The target was riboflavin synthase from Bacteroidota.

Target sequence: MFTGIVEEVAQVLEVRVSGSNKDLIIRAKMTPELGVDQSVAHNGVCLTVVELLGDAYRVTAVEETLQRSNLGALKTGDLVNVERCLRVGDRLDGHMVQGHVDTVVACTQLEERNGSWLFTFALPEQEKMLVEKGSICLNGISLTIAAIDPHGFTVAVIPYTHAHTTFSTLVVGENVNVEYDVVGKYVARMLGDRAVR

Starting minibinder sequence: SDREDDRRLTVAELYQMLRDFYSKFFSLLSSSGLSRDRRERIRDRFWEALDALAEEADDNEVTKAELRQMAERLMRQIMEEARRQ

This is the structural model for those sequences.
């Protein structure tokens, strides 16, 4: 379980292909605090630490994870958002994030407005899971949906979040991992076809 | 007024009410001192109850008062079970 509050931007040191799986070697400042079997979100994807390697650690992404997320496109030198799994007593500062990516969507527009950023993304197939002013997790970042229209959905990103996540380097055409807010599922189910954005 | 609690919820109002109850539940569960196995069972019962609420509401309108009553009953039941440990 995660909050969508990114702790740091880590770097991919190496990608090892093993059959249909990939191992990622990740360098992060948090590595000295990690243990084998610990869960860490990588762009919102929950992966288990299987090996500690000095200032880096290794995780394994299985074929399904690589196909459903943007992790399959990671290369040496790429940056990823990382967050450690919640511990007993931790605060839920963002929203409830499971670390199970539902789909990917492309960034279709970005606009800087006086130190804030508006990012627009293509609508996902299950767009009814999106709620205006509701939460969404994008590349492991808990964000509020500012607008939904037939052309896409838009989030407003404050300077702190922009500077401390991979959104600082995101460009039009790039895919981001999407995890729907679980609460949005229940809203859609409880209201049925009468739900409107 | 009394009628505000009986009016139909907008999507935004329903979302915020469920999010508030969900966040309160997980905050209480995280600080409960219960064993991991017990916390997981109580969390699973919470999800089962939300599934039941969604199924019951599927063919009906959910008012603010109905959702509040359902959520309060559910929270009371789960917290009473937690206290019996």
């Amino acid at each position: 379980m995660f909050t969508g509050i990114v702790e740091e931007v880590a770097q991919v040191l190496e990608v090892r292909v093993s059959g249909s799986n990939k191992d990622l070697i990740i360098r992060a400042k948090m590595t000295p605090e990690l243990g084998v079997d610990q869960s860490v979100a990588h762009n919102g994807v929950c992966l288990t630490v299987v090996e500690l390697l000095g200032d880096a650690y290794r995780v394994t992404a299985v074929e399904e994870t690589l196909q459903r997320s943007n992790l399959g496109a990671l290369k040496t030198g790429d940056l990823v958002n990382v967050e450690r799994c919640l511990r007993v007593g931790d605060r839920l500062d963002g929203h409830m994030v499971q670390g199970h990516v539902d789909t990917v969507v492309a960034c279709t527009q970005l606009e800087e407005r006086n130190g804030s950023w508006l990012f627009t993304f293509a609508l996902p197939e299950q767009e009814k899971m999106l709620v205006e002013k509701g939460s969404i997790c994008l590349n492991g970042i808990s964000l509020t949906i500012a607008a939904i229209d037939p052309h896409g959905f838009t989030v407003a990103v404050i300077p702190y979040t922009h500077a401390h996540t991979t959104f600082s380097t995101l460009v039009v055409g790039e895919n981001v991992n999407v995890e729907y807010d679980v609460v949005g599922k229940y809203v859609a189910r409880m209201l049925g076809d009468r739900a409107v954005r | 007024s009394d009628r505000e609690d009986d009016r139909r919820l907008t999507v935004a109002e329903l979302y915020q009410m469920l999010r508030d109850f969900y966040s309160k539940f997980f905050s209480l569960l995280s600080s409960s001192g219960l064993s991991r196995d017990r916390r997981e069972r109580i969390r699973d019962r919470f999800w089962e109850a939300l599934d039941a609420l969604a199924e019951e509401a599927d063919d009906n309108e959910v008012t603010k008062a109905e959702l509040r009553q359902m959520a309060e009953r559910l929270m009371r039941q789960i917290m009473e079970e937690a206290r019996r440990q």

All structures and binding outcomes described here were computational predictions, not experimental measurements.

In the first trial, the binder carrying F26M showed no clear change in predicted affinity from the starting design, which remained the incumbent. Phe26, on binder helix 1, had rested against target Met1 and Met96. Methionine kept the Met96 contact and exchanged Met1 for Leu92, suggesting that this nonpolar patch did not require an aromatic ring.

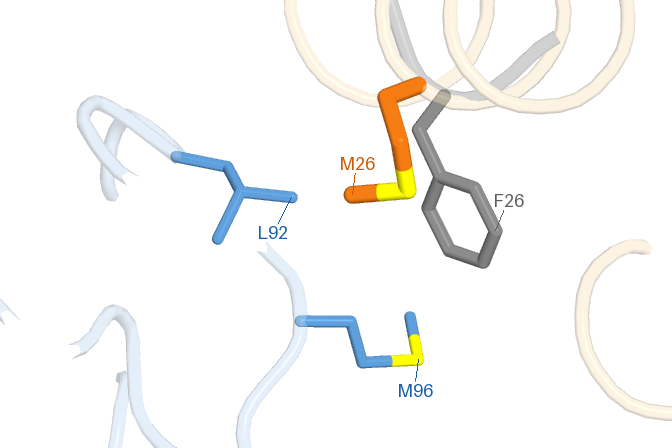
F26M near target Leu92 and Met96, with the old binder laid onto the new pose, the old side chain gray, the new one orange and target residues blue. In every panel, a dashed line is a polar contact in that particular model; a bond that most other predictions lack is treated as absent in the text.

L14R/Y15L/D51H was assessed next, and the predicted verdict was a loss. In the incumbent, Leu14 lay against target Val187, Met190 and Leu191, Tyr15 hydrogen-bonded to target Asp181 and the Ser135 backbone, and Asp51, on helix 2, formed a salt bridge with target Arg189. The rejected variant could not be placed reliably. A charge among nonpolar residues or the removal of either polar interaction could have been responsible.

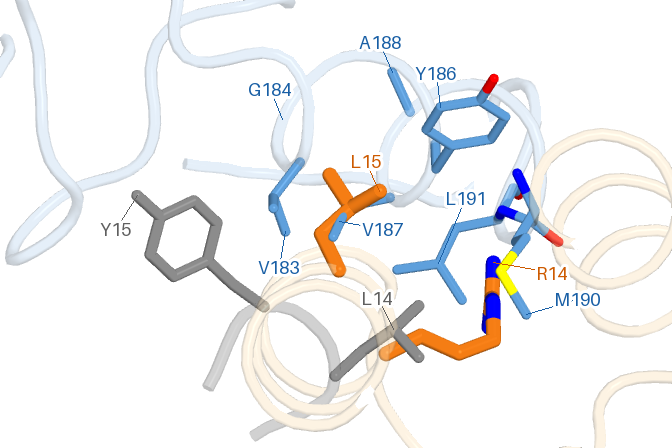
Y15L and L14R laid onto the earlier pose, near target Val183, Val187, Met190 and Leu191.

A12Q/R36Q was predicted to bind better and became the incumbent. Neither original residue had made a persistent contact. Gln12, on helix 1, now reached the backbone of target Glu132 with a hydrogen bond that an alanine side chain cannot form, while Gln36, on helix 2, stayed unengaged. The new bond was a plausible cause, although the mutations were not tested separately.

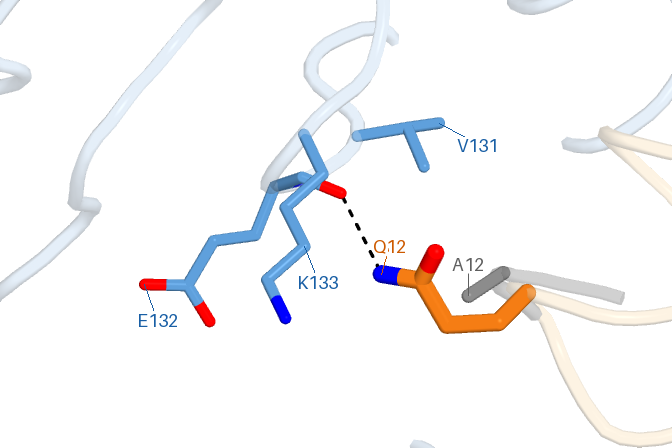
A12Q beside target Val131, Glu132 and Lys133.

With S30K/L50Y, modelled binding worsened greatly, and the pair was discarded. Binder Ser30 had grazed target Gly89 and Asp90, and binder Leu50 had leaned on target Tyr186. Both replacements were larger and may have crowded the interface, but no dependable pose was available to confirm this.

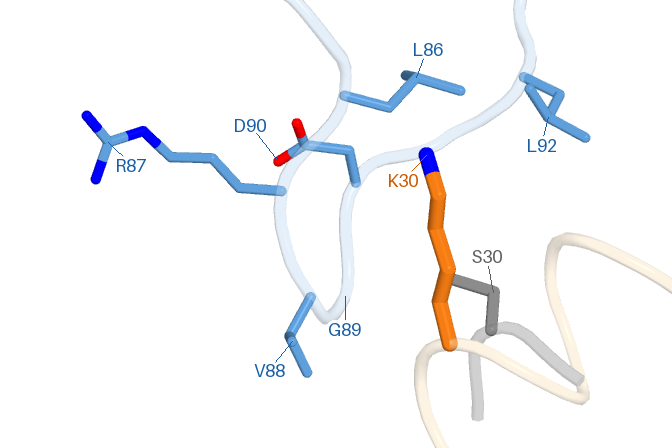
S30K laid onto the earlier pose, near target Val88, Gly89 and Asp90.

Compared with the incumbent, the binder carrying L18Y/R43H/D51E lost predicted affinity and was not kept. Its Tyr18 added target Tyr186 to the leucine's contacts with Val183 and Met190, and its His43 newly reached target Met1, Val88 and Met96. Binder Glu51 preserved the salt bridge to target Arg189 but not the hydrogen bond to Tyr186. That missing bond, or strain from the tyrosine's bulk, may have outweighed the broader contact.

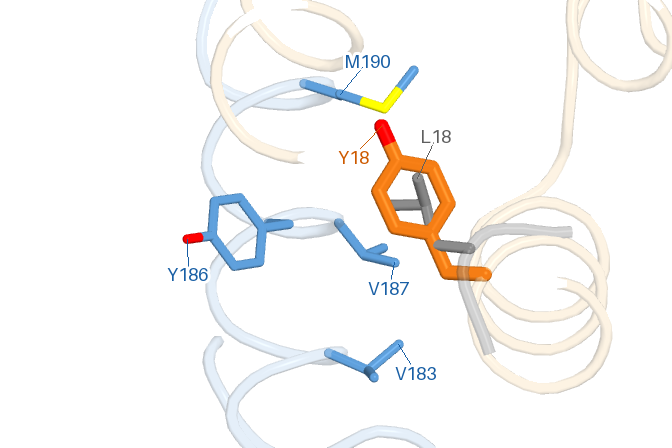
L18Y among target Val183, Tyr186, Val187 and Met190.

For L14A, the computed verdict was a gain, and the mutation was carried forward. Shortening this helix 1 side chain preserved contact with target Val187 but gave up Met190 and Leu191. Target Met190 also left binder Ala54 and met Leu67 of binder helix 3. A small residue at position 14 may have let the helices settle more comfortably against the target.

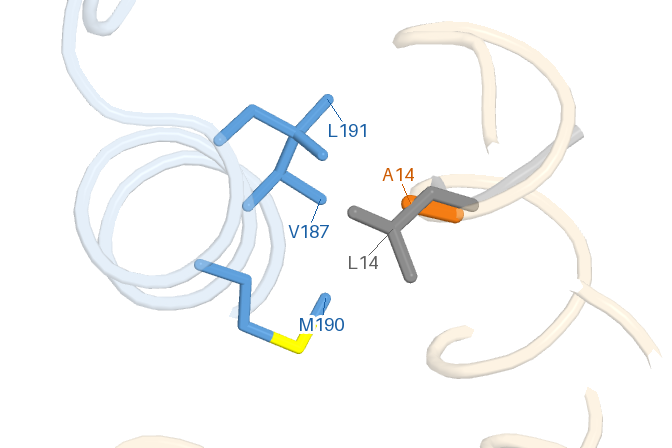
L14A facing target Val187, Met190 and Leu191.

The prediction for Y15Q/R39E/F46L was far worse binding, so the incumbent stood. Binder Arg39 had touched target Val88, whereas binder Phe46 had no lasting contact. Besides forming its hydrogen bonds, binder Tyr15 had fitted among target Val131, Gly134, Val183, Gly184 and Val187. Glutamine could not reproduce that ring surface, making it a likely contributor, although the variant's placement was too uncertain to interpret.

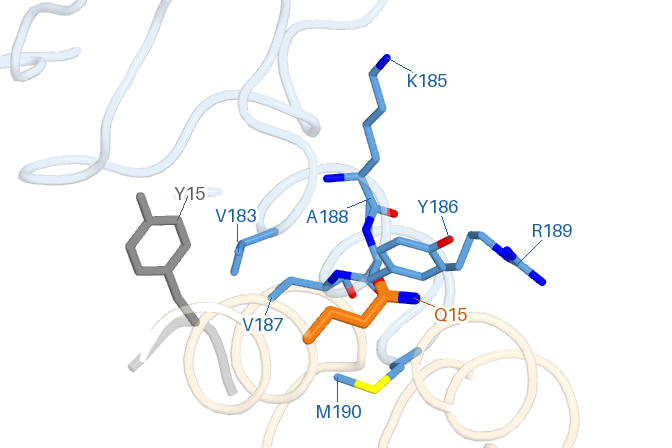
Y15Q laid onto the earlier pose, near target Val183, Tyr186, Val187 and Met190.

The consequence of L18E/L53E/A54I was a large fall in modelled binding, and the set was rejected. Binder Leu18, Leu53 and Ala54 had together covered target Tyr186 and Met190. No trustworthy pose emerged, but carboxylates would be costly to bury against this largely nonpolar surface and might also have destabilized the binder's own fold.

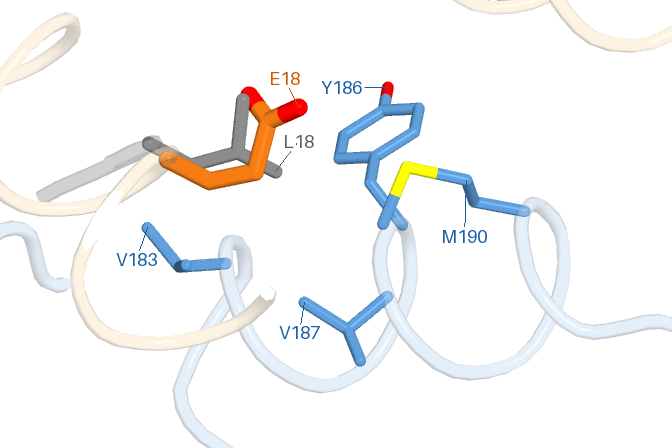
L18E near target Val183, Tyr186, Val187 and Met190.

Relative to the incumbent, L9M/S30L showed lower predicted affinity and was dropped. Leu9, in the binder loop before helix 1, had sat against target Leu191, whereas methionine only brushed Leu191 and Val196. Binder Leu30 met target Leu86 and bonded to Gly89 through its backbone, but lacked the serine hydroxyl that had bonded there. Helix 2 also lost contacts with target Val88 and Met96, so the cost could not be localized.

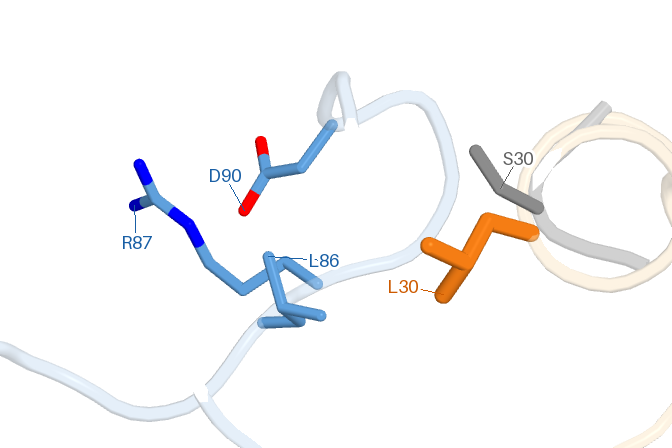
S30L near target Leu86, Arg87 and Asp90, with the old binder laid onto the new pose.

F26L/R39K/R43I received a neutral predicted verdict and was not adopted. Binder Phe26 had contacted target Met1, Leu92 and Met96, while leucine merely skimmed Leu92. On helix 2, Lys39 and Ile43 both maintained contact with target Val88, joined by binder Gln36. This was consistent with the valine needing only a nonpolar surface, which the arginine stems had presumably supplied.

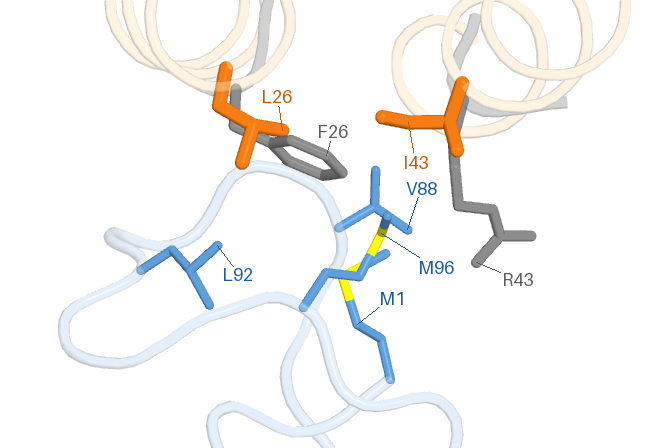
F26L and R43I with target Met1, Val88, Leu92 and Met96.

S30E/R43I/L50M was expected to bind better and replaced the incumbent. Binder Glu30 gave up the hydrogen bond to target Gly89, and binder Ile43 lost contact with target Val88. Met50 stayed against target Tyr186, and the backbone of binder Asp58 gained a hydrogen bond to target Arg194. Flexible methionine may have suited the aromatic ring, but the contacts did not clearly explain the gain.

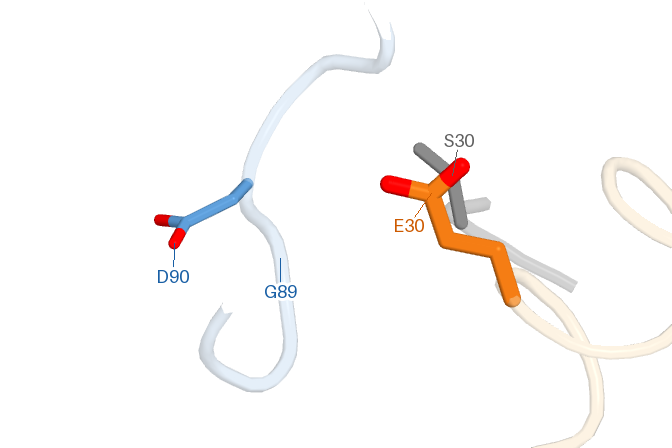
S30E beside target Gly89 and Asp90.

With D58A/D59R, at the end of helix 2, computed binding improved, and both mutations were retained. Binder Ala58 kept the backbone hydrogen bond to target Arg194 and added contact with Met190, while position 59 remained off the interface. A methyl group probably suited the methionine better than a carboxylate had, although Arg59 could have contributed through overall charge or helix stability.

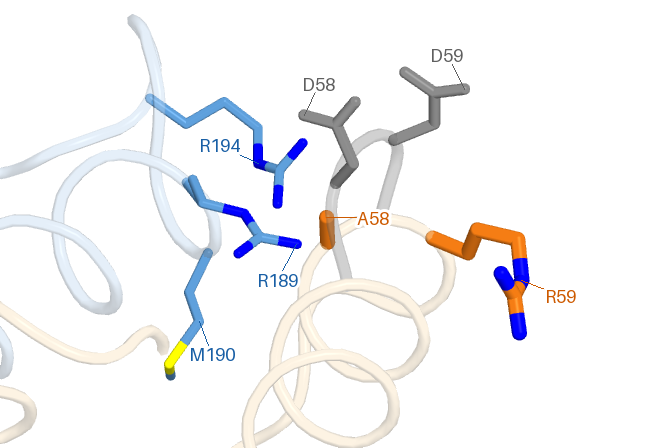
D58A and D59R near target Arg189, Met190 and Arg194.

Against the incumbent, the binder carrying Q36E/A58K/E61S showed essentially unchanged predicted affinity and was set aside. Its Glu36 still touched target Val88, and its Lys58 preserved the alanine's contacts, so position 58 evidently did not have to be small. Ser61, in the following loop, gave up a salt bridge to target Arg194, suggesting that this pairing was dispensable.

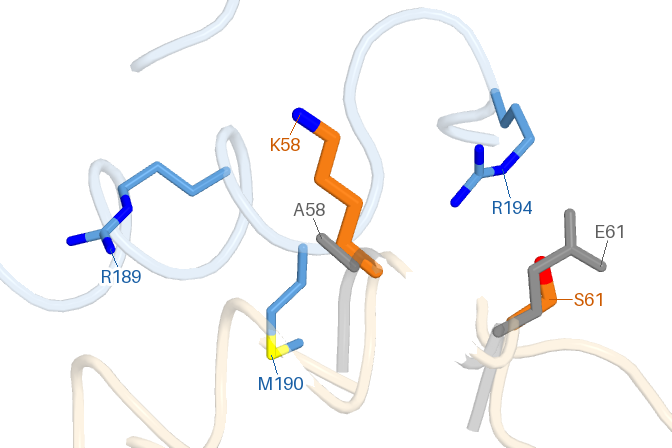
A58K and E61S near target Arg189, Met190 and Arg194.

L9Y was evaluated alone, and the predicted verdict was a loss, so leucine stayed. The tyrosine contacted target Met190 instead of Leu191, and nearby binder Val11 lost target Val187 and Ala195 along with its backbone hydrogen bond to Val196. The ring apparently fitted the leucine's site poorly and disturbed the start of helix 1.

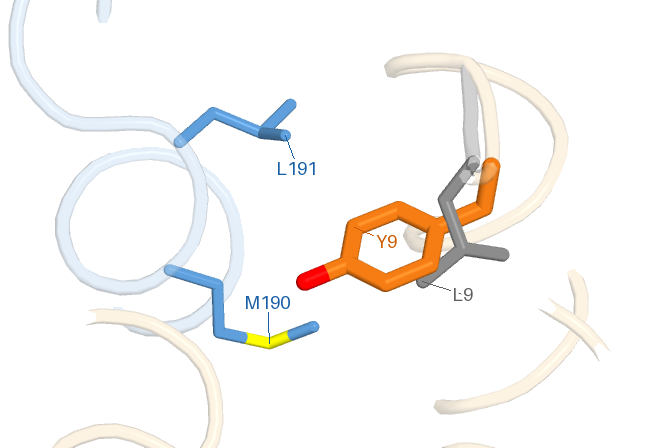
L9Y beside target Met190 and Leu191.

L9F/E61D/L67I was predicted to bind worse and was discarded. Like tyrosine, binder Phe9 moved from target Leu191 to Met190, and binder Val11 again lost target Val187. Binder Asp61 and Ile67 no longer reached target Arg194 and Met190, respectively. The recurring shift suggested that an aromatic residue at position 9 was unsuitable, though the other mutations may have shared the cost.

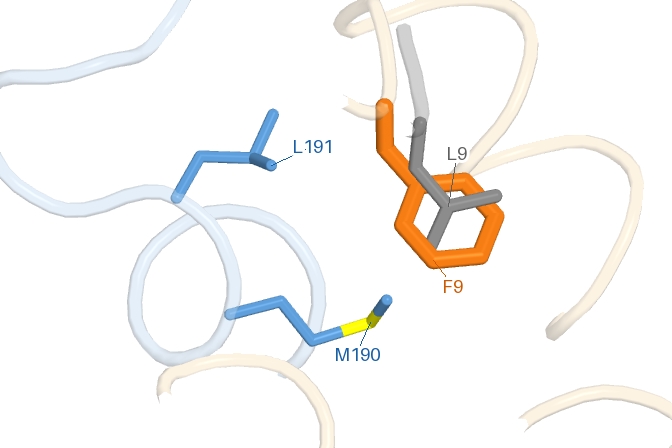
L9F beside target Met190 and Leu191.

Following R8E/L9T/Y15N, modelled binding deteriorated sharply, and the incumbent was kept. Binder Asn15 retained only target Val183 from the tyrosine's network, Thr9 lost target Leu191, and Val11 lost its backbone bond to target Val196. Reversing the charge at binder position 8 merely traded one like-charged target neighbour, Arg194, for another, Glu132. The loss probably reflected a loosening of this whole segment.

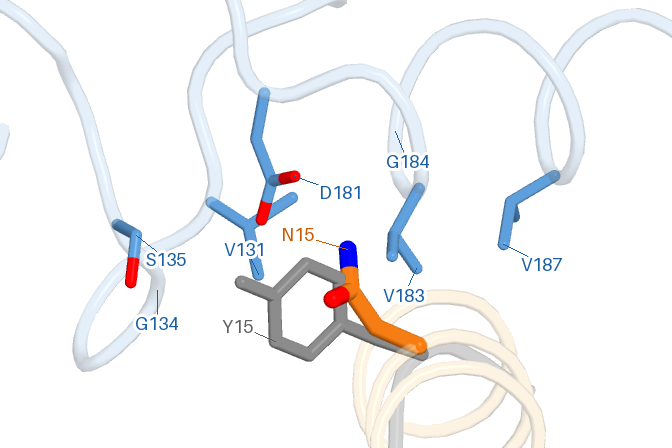
Y15N among target Val131, Gly134, Ser135, Asp181, Val183 and Val187.

In comparison with the incumbent, R19S/I43M/W47A left predicted affinity about the same and was not carried forward. Binder Ser19 lacked the arginine's hydrogen bond to target Ser135 and salt bridge to Asp181, while Met43 made only glancing contacts. Removing binder Trp47 largely vacated target Met96, Val182 and Tyr186, but binder Tyr22 took up the latter two, which may have compensated.

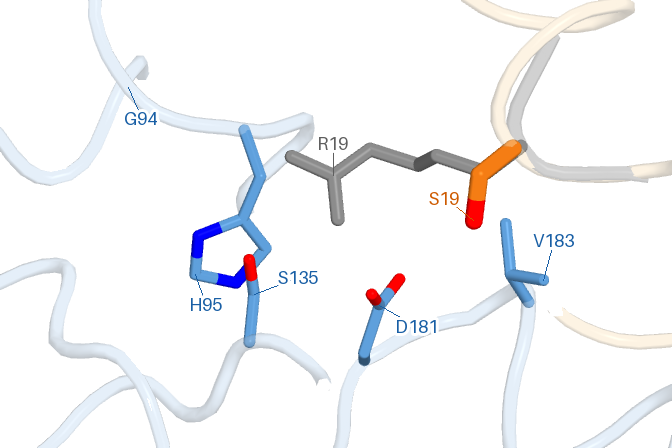
R19S near target Gly94, His95, Ser135, Asp181 and Val183.

For R39M/W47E/A54V, all on helix 2, the computed verdict was a gain, and the variant became the incumbent. Binder Met39 kept contact with target Val88. Glu47 only grazed target Tyr186, and binder Tyr22 again took over the tryptophan's contacts with target Val182 and Tyr186. Where binder Ala54 had touched only target Arg189, valine also reached Tyr186 and Met190. This fuller nonpolar fit was a plausible source of the gain, but it was not isolated.

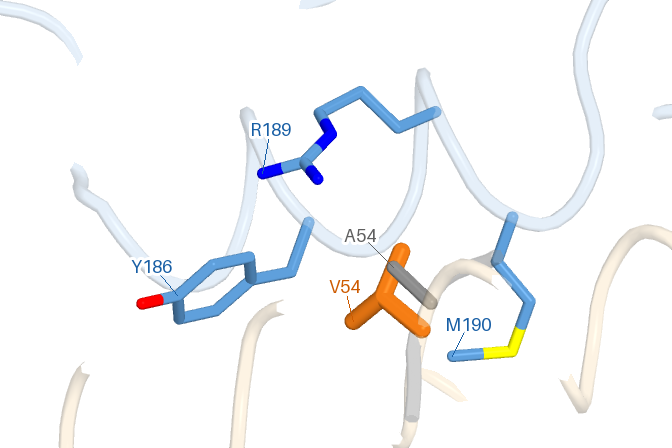
A54V against target Tyr186, Arg189 and Met190.

That variant was the best design overall, with a confidently modelled interface and far better predicted binding than the starting design. It carried A12Q/L14A/S30E/R36Q/R39M/R43I/W47E/L50M/A54V/D58A/D59R.

Final sequence: SDREDDRRLTVQEAYQMLRDFYSKFFSLLESSGLSQDRMERIIDRFEEAMDALVEEAARNEVTKAELRQMAERLMRQIMEEARRQ

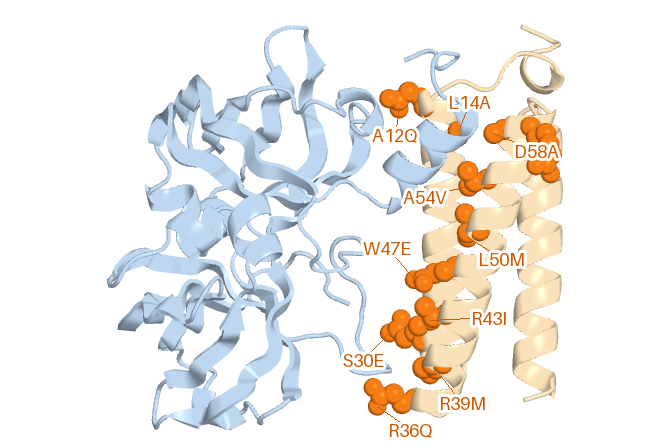
The whole final complex, with the target pale blue, the binder pale orange and side chains that differ from the start shown as orange spheres.

Taken together, the predictions favored a binder that covered the nonpolar face of the target helix from Val182 to Leu191 and made hydrogen bonds beside it. At the binder's amino-terminal end, this meant leucine at position 9 against target Leu191, valine at 11 with its backbone bonded to target Val196, and a small residue at 14, the only gain traced to a single mutation. Tyrosine at 15 combined a broad ring surface with hydrogen bonds to target Ser135 and Asp181, and glutamine at 12 reached the target backbone at Glu132. Further along, the favored design used aromatic Tyr22 and nonpolar Met50, Val54, Ala57, Ala58 and Leu67 to surround target Tyr186 and Met190, while its Asp51 paired with target Arg189. Binder positions 19, 26, 39, 43, 47 and 61 each tolerated replacement in at least one setting.

The predictions disfavored replacing binder Leu9, whether with tyrosine alone or with other residues in combination. On the evidence of combined mutations only, they also argued against removing Tyr15, placing charges at positions 14, 18 or 53, and introducing tyrosine at 18 or 50. They favored side chains that matched the size and polarity of the target surface over those that simply touched more of it.